# Point mutations in a minibinder against a Stage 0 sporulation protein A homolog

The target is a Stage 0 sporulation protein A homolog from Bacillota.

Target sequence: MTEVKETIYIADDDANIREGIKIFLESEGYRVTVFKNGDLLFEQFKSAPCDLVILDVMMPGSDGFLICAELRKISTVPIIMLTARDTELDYATGINLGSDDYFTKPFSTMSLVMRVKAIFRRIQYERNSVLSQSNFVKLSFGNITIDEKQKLPR

Starting minibinder sequence: SAMKRRVRRIMRLLRELFEKNGLPVSEELVEEMYRQVDEVGEGTEEDDMAAMRLALNFFQILEYEASQ

Predicted structure:
Amino acid sequence: MTEVKETIYIADDDANIREGIKIFLESEGYRVTVFKNGDLLFEQFKSAPCDLVILDVMMPGSDGFLICAELRKISTVPIIMLTARDTELDYATGINLGSDDYFTKPFSTMSLVMRVKAIFRRIQYERNSVLSQSNFVKLSFGNITIDEKQKLPR
Amino acid sequence: SAMKRRVRRIMRLLRELFEKNGLPVSEELVEEMYRQVDEVGEGTEEDDMAAMRLALNFFQILEYEASQ
Repeated sequence: MTEVKETIYIADDDANIREGIKIFLESEGYRVTVFKNGDLLFEQFKSAPCDLVILDVMMPGSDGFLICAELRKISTVPIIMLTARDTELDYATGINLGSDDYFTKPFSTMSLVMRVKAIFRRIQYERNSVLSQSNFVKLSFGNITIDEKQKLPR
Repeated sequence: SAMKRRVRRIMRLLRELFEKNGLPVSEELVEEMYRQVDEVGEGTEEDDMAAMRLALNFFQILEYEASQ
């Protein structure tokens, strides 16, 4: 019997933030890997995709918007962006980077954890709806292509 | 309770994280947070949420102190 545990990648240049969020998400049963920048996250994702990405916008190296765009070239994985200001949110929305949600800093860690749980709950519900599961996941995340990585093995 | 053990584990990991990154965490703060966890009720969802909120509050306190 194969037990599947949802995996999450987090990129944030603040060690206390990325590791602190990891502590709370792991307490919910998720497998979490953290990265100090988006370039490291992207390289790991290419070799071992995860089930959800949390991505800080303002990081040393490639910014989070660039990493989000690169991820969308290869995957429909859910992406939550962490932004510093509403102006960054307006910019991201205006250029349609394909992220699924945005949180403006400062944000409640509780709200972020609840959003992650809600995203995975919707994915699980859609998988339990046999014939419509892949179509709803595609529509819910703005994805036109079917991403087999979003399905859990049985 | 399983939730109280989980909350205490989270608090221990948070303390270790911030100390590793250069913030001396007050023993008095840690003892006060554990005391508050002990005083939370058990058996309901409200009790579980109250316990988890203590871990979140601890994290917020440490984030604030680290920013000073």

All structures and effects on binding described here are computational predictions rather than measurements.

## Round 1: Phe18Leu

The starting sequence serves as the first template, meaning the best design so far, on which a mutation is made and against which it is judged. Phe18Leu replaces an aromatic residue in binder helix 1 that rests against target Asn16. In short, binding is predicted to be much worse.

The variant cannot be placed on the target with confidence, so its contacts are unknown. Leucine is also hydrophobic, which suggests that the size or flat face of the ring matters here. Phe18 stays.

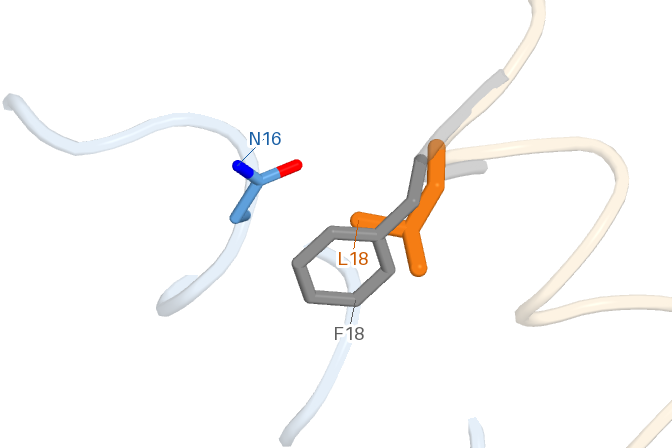
Phe18Leu near target Asn16, overlaid on the template's pose, with the old side chain in gray, the new one in orange and the target residue in blue. Here and below, any dashes link polar atoms that lie close in one sampled model; some don't hold up in repeat predictions, and the text doesn't count them.

## Round 2: Leu14Gly

Leu14Gly removes a helix 1 side chain that lies against target Ile23 and Phe24. The prediction classes this variant as strongly affinity-lowering.

No reliable binding geometry emerges. Glycine probably leaves the hydrophobic patch uncovered, and its flexible backbone may also weaken the binder's helix. The template is unchanged.

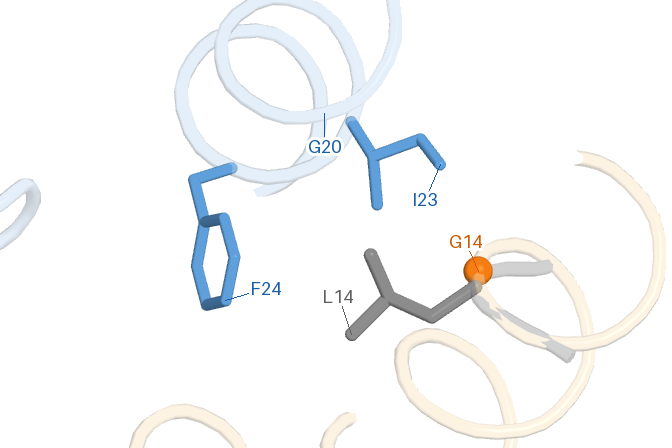
Leu14Gly overlaid on the template's pose, with target Gly20, Ile23 and Phe24.

## Round 3: Asn21Gln

Binder Asn21, in helix 1, hydrogen-bonds to target Asn16, and Asn21Gln lengthens it by a methylene group. According to the model, the mutation probably lowers affinity for the target.

The modelled complex is too uncertain to show whether the hydrogen bond survives. Since the amide group is retained, the longer and more flexible side chain may simply be harder to accommodate. The mutation is set aside.

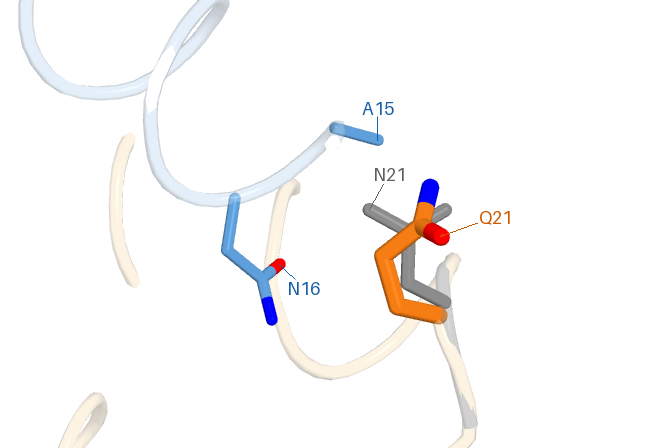
Asn21Gln beside target Ala15 and Asn16.

## Round 4: Arg6Phe

Arg6Phe exchanges a positive charge in helix 1 for an aromatic ring. The arginine forms a salt bridge with target Glu28 and lies along target Ser27, hydrogen-bonding to its side chain and backbone. The variant is expected to bind more loosely than the template.

Its position on the target is unresolved. Phenylalanine offers neither a charge nor a side-chain hydrogen-bond donor, so it is probably a poor partner for this polar end of the target helix. Arg6 is retained.

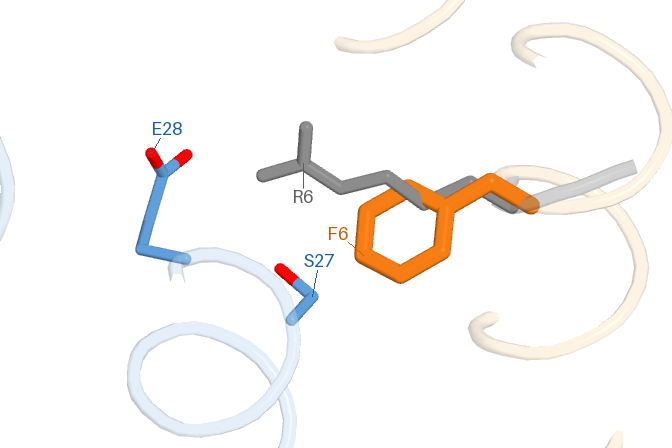
Arg6Phe superimposed on the template's pose, with target Ser27 and Glu28.

## Round 5: Ile10Phe

Ile10Phe enlarges a helix 1 residue that nestles among target Ile23, Phe24 and Ser27. The mutation is a large predicted loss for binding.

The model settles on no dependable arrangement of the two proteins. A rigid ring may be too bulky for the space that isoleucine fills, holding the binder and target helices apart. The template keeps Ile10.

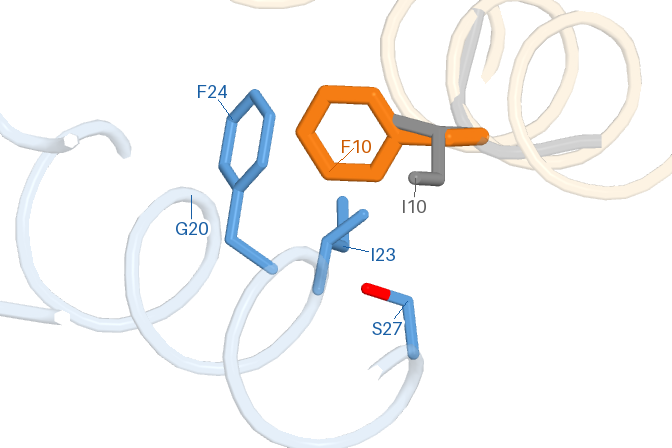
Ile10Phe overlaid on the template's pose, with target Gly20, Ile23, Phe24 and Ser27.

## Round 6: Leu14Gln

Leu14Gln places a polar amide where the binder's leucine meets target Ile23 and Phe24. When introduced into this binder, it is predicted to impair binding severely.

No trustworthy contacts can be assigned to the glutamine. It is close to leucine in size, but burying an amide against hydrophobic residues costs hydrogen bonds to water. Together with Leu14Gly, this suggests that the position needs nonpolar bulk, and Leu14 remains.

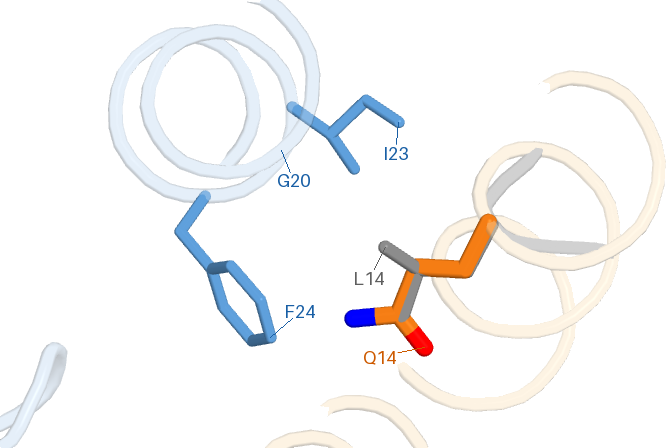
Leu14Gln superimposed on the template's pose, with target Gly20, Ile23 and Phe24.

## Round 7: Phe59Asn

Phe59Asn puts a small polar residue in binder helix 3, in place of a ring that contacts target Gly20, Phe24 and Thr109. Put briefly, the prediction is for far weaker binding.

The variant has no well-defined bound position. Because target Gly20 lacks a side chain, it leaves room that a large ring can fill, and asparagine is probably too short and too polar to do the same. Phe59 is kept.

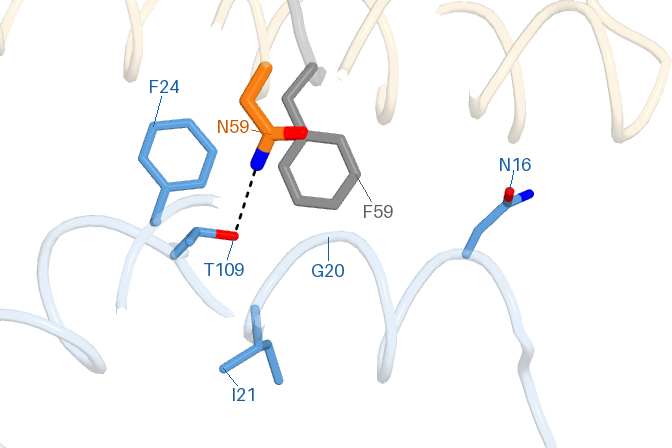
Phe59Asn among target Asn16, Gly20, Ile21, Phe24 and Thr109.

## Round 8: Leu13Arg

Leu13Arg introduces a long, positively charged side chain at a helix 1 position where leucine leans on target Ile23. The prediction classes this variant as affinity-enhancing.

Binder Arg13 preserves the contact with Ile23 and adds a salt bridge to target Glu26. The likely explanation is that arginine's aliphatic stem stands in for leucine while its charged tip reaches the acid beside the hydrophobic patch. Leu13Arg becomes the template.

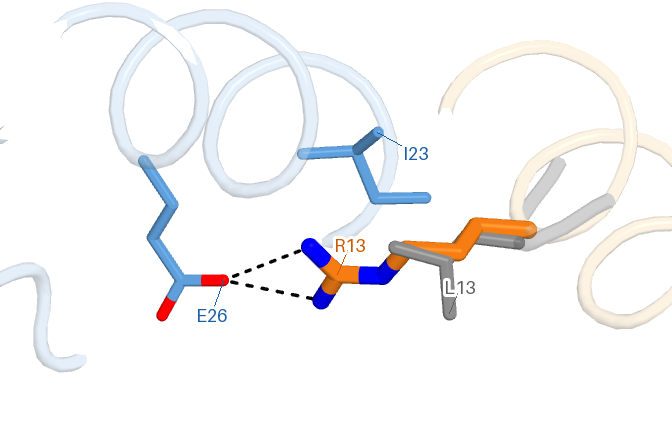
Leu13Arg with target Ile23 and Glu26.

## Round 9: Leu14Tyr

Leu14Tyr substitutes a large aromatic side chain for the binder leucine that covers target Ile23 and Phe24. According to the model, it probably lowers affinity by a wide margin.

The complex is not predicted reliably enough to locate the ring. Tyrosine may overfill the space or bury its hydroxyl unfavorably, and the glycine and glutamine results likewise point to a close requirement for leucine's size and nonpolar character. The mutation is not carried forward.

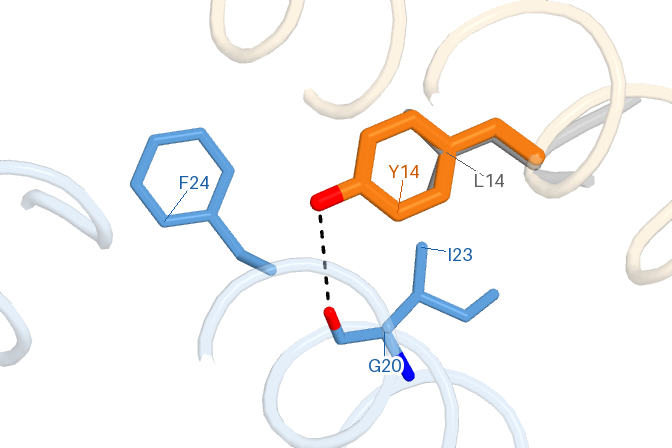
Leu14Tyr with target Gly20, Ile23 and Phe24.

## Round 10: Phe18Lys

Phe18Lys trades the binder ring lying against target Asn16 for a flexible, positively charged chain. This variant is expected to bind far more loosely than the template.

The model finds no convincing placement for it. Lysine and leucine differ greatly in polarity, yet both lack a broad aromatic face, which may support the contact with Asn16 or the binder's own fold. Phe18 again stays.

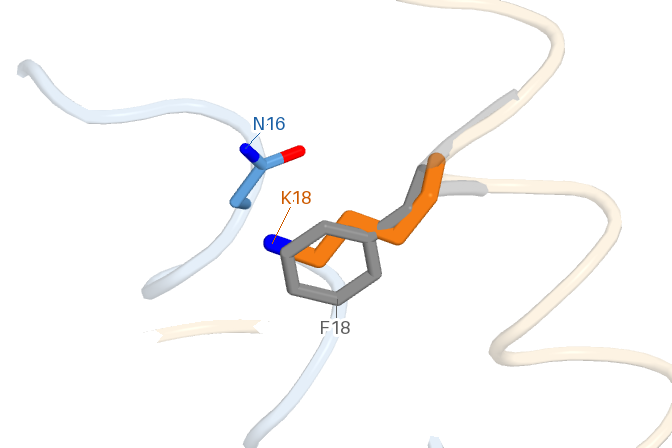
Phe18Lys overlaid on the template's pose, beside target Asn16.

## Round 11: Glu63Gln

Glu63Gln removes a negative charge from binder helix 3 with little change in shape. The glutamate only grazes target Ile17. The mutation is a large predicted gain for binding.

Gln63 makes the same marginal contact, so the contacts do not explain the result. One possibility is that a neutral amide is easier than a carboxylate to bring near this nonpolar residue. The template is now Leu13Arg+Glu63Gln.

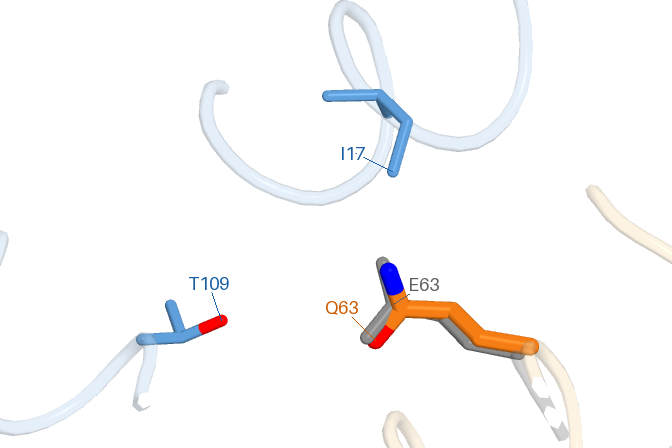
Glu63Gln with target Ile17 and Thr109.

## Round 12: Leu17Arg

Leu17Arg brings a positive charge to a helix 1 position where leucine touches target Asn16, Glu19 and Ile23. In this binder, the mutation is predicted to impair binding greatly.

No credible bound structure results, and so there is no evidence of a salt bridge to target Glu19. Binder position 17 may be more enclosed than position 13, with too little room or water for a bulky charged group. A nearby acid evidently does not guarantee that arginine will suit a site, and Leu17 is retained.

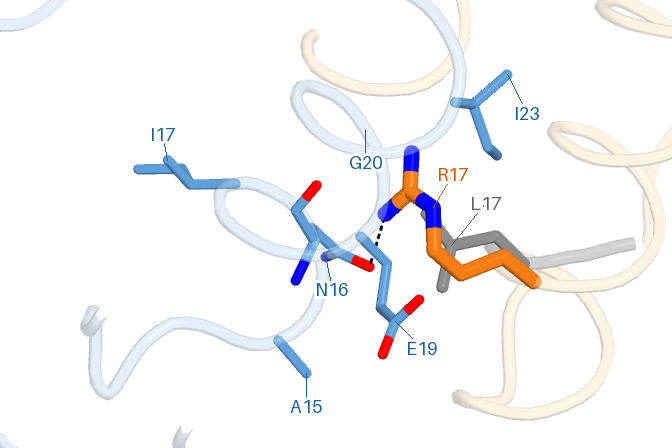
Leu17Arg with target Ala15, Asn16, Ile17, Glu19, Gly20 and Ile23.

## Round 13: Phe18Leu

Phe18Leu is now made on the Leu13Arg+Glu63Gln template, where the binder's ring still rests on target Asn16. In brief, much poorer binding is predicted.

As in round 1, the variant's placement is uncertain. The same result on two templates suggests that the need for phenylalanine is local, and that these mutations elsewhere do not compensate for its loss. The template stands.

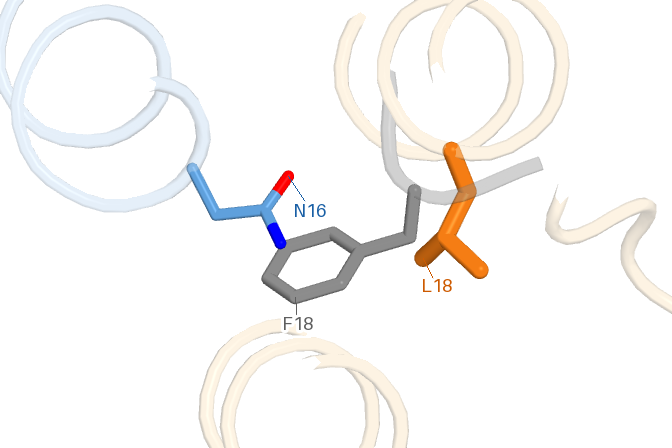
Phe18Leu beside target Asn16.

## Round 14: Leu56Asp

Leu56Asp puts a short acidic side chain in binder helix 3, where leucine contacts target Phe24, Thr109 and Met110. The prediction classes this variant as strongly affinity-enhancing.

Asp56 gives up the Phe24 contact and sits against target Ser108, Thr109 and Met110, hydrogen-bonding to Ser108 and to the backbone of Thr109 and Met110. Elsewhere, binder Met49 gains a contact with target Met110, and binder Phe59 with target Asn16.

Target Ser108 lies in a loop leading into the helix that holds Thr109 and Met110. The first turn of a helix exposes backbone NH groups and carries a partial positive charge, so a carboxylate probably complements it in a way that leucine cannot. The template becomes Leu13Arg+Leu56Asp+Glu63Gln.

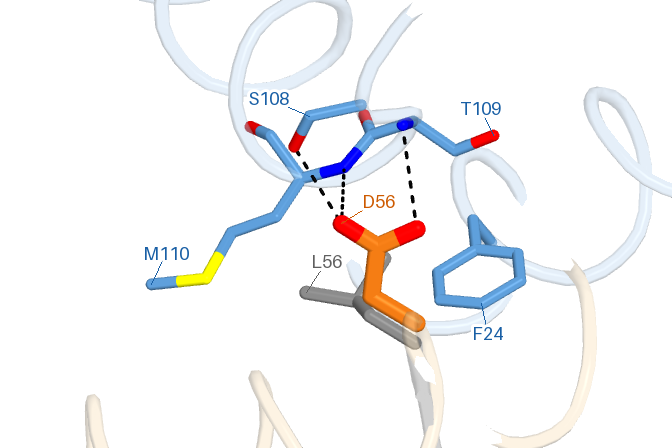
Leu56Asp with target Phe24, Ser108, Thr109 and Met110.

## Round 15: Asn21Gly

Asn21Gly deletes the binder side chain that hydrogen-bonds to target Asn16. According to the model, affinity is probably about unchanged.

Gly21 has no persistent contact with the target, which implies that the hydrogen bond contributes little in this template. The earlier glutamine penalty may therefore reflect added length more than a lost bond, although the templates differ. With no predicted gain, Asn21 stays.

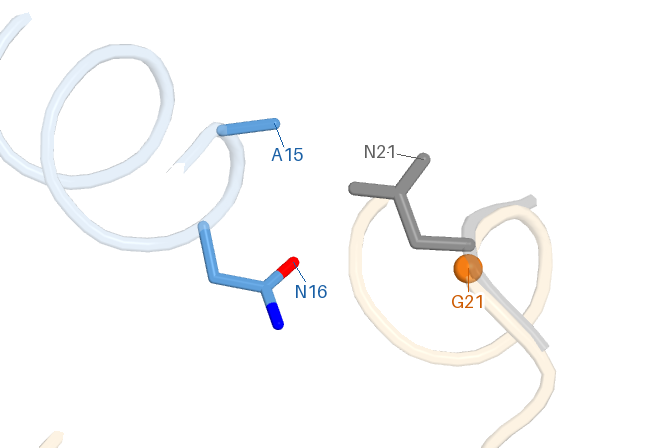
Asn21Gly beside target Ala15 and Asn16.

## Round 16: Leu14His

Leu14His sets an imidazole ring in place of the binder leucine facing target Ile23 and Phe24. The variant is expected to bind less tightly than the template.

His14 contacts target Gly20, Ile23 and Phe24 and hydrogen-bonds to the Gly20 backbone, while binder Gln60 gains a hydrogen bond to the backbone of target Phe107. These additions apparently fail to repay the cost of burying a polar ring on a hydrophobic patch. Leu14 is kept.

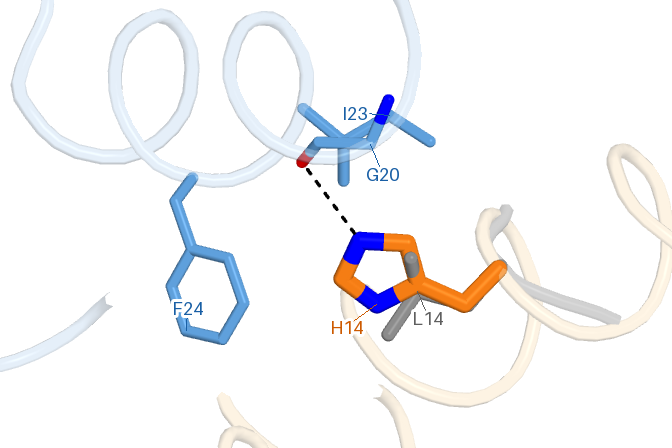
Leu14His with target Gly20, Ile23 and Phe24.

## Round 17: Ile10Val

Ile10Val trims a carbon from the binder side chain seated among target Ile23, Phe24 and Ser27. The mutation is predicted to be roughly binding-neutral.

Val10 still meets Ile23 and Phe24 but no longer reaches Ser27, and binder Met52 loses its contact with target Met110. Read alongside Ile10Phe, this suggests that the position tolerates slight shortening much better than added bulk. The template retains Ile10.

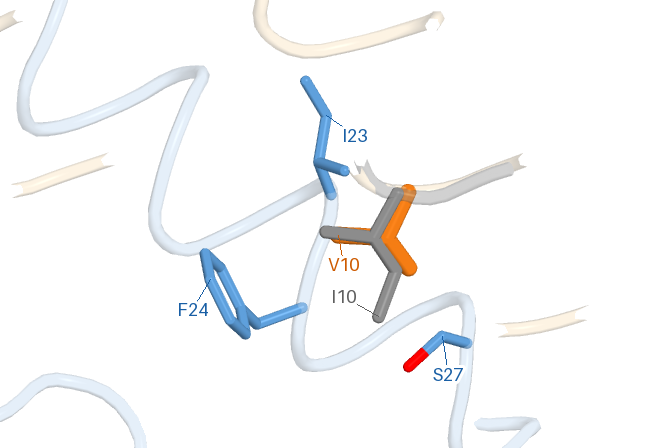
Ile10Val with target Ile23, Phe24 and Ser27.

## Leu13Arg+Leu56Asp+Glu63Gln

The best design overall is Leu13Arg+Leu56Asp+Glu63Gln. Its interface is modelled with confidence, and it is predicted to bind far better than the starting minibinder.

Final sequence: SAMKRRVRRIMRRLRELFEKNGLPVSEELVEEMYRQVDEVGEGTEEDDMAAMRLADNFFQILQYEASQ

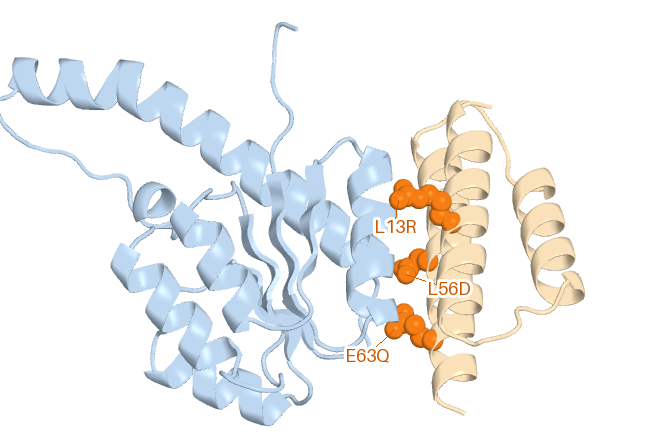
The whole final complex, with the target in pale blue, the binder in pale orange and the side chains of Leu13Arg+Leu56Asp+Glu63Gln as orange spheres.

## What the target wants from a binder

The predictions favor a closely fitted hydrophobic center over target Gly20, Ile23 and Phe24. On the binder, this means isoleucine or valine at position 10, leucine at 14 and 17, and phenylalanine at 59, with another phenylalanine at 18 against target Asn16. Binder Met49, Met52, Arg53 and Ala55 add packing around target Phe24 and Met110, but their preferences are untested.

Around that center, the predictions favor polar groups with specific partners: binder Arg6 for target Glu28, binder Arg13 for target Glu26, and especially binder Asp56 for target Ser108 and the backbone of Thr109 and Met110. Glutamine is strongly preferred to glutamate at binder position 63, for reasons the contacts leave open, while position 21 accepts asparagine or glycine.

The predictions argue against aromatic bulk at binder positions 10 and 14, glycine or polar residues at 14, arginine at 17 and glutamine at 21. They also disfavor replacing the binder's Arg6 with phenylalanine or giving up its rings at 18 and 59.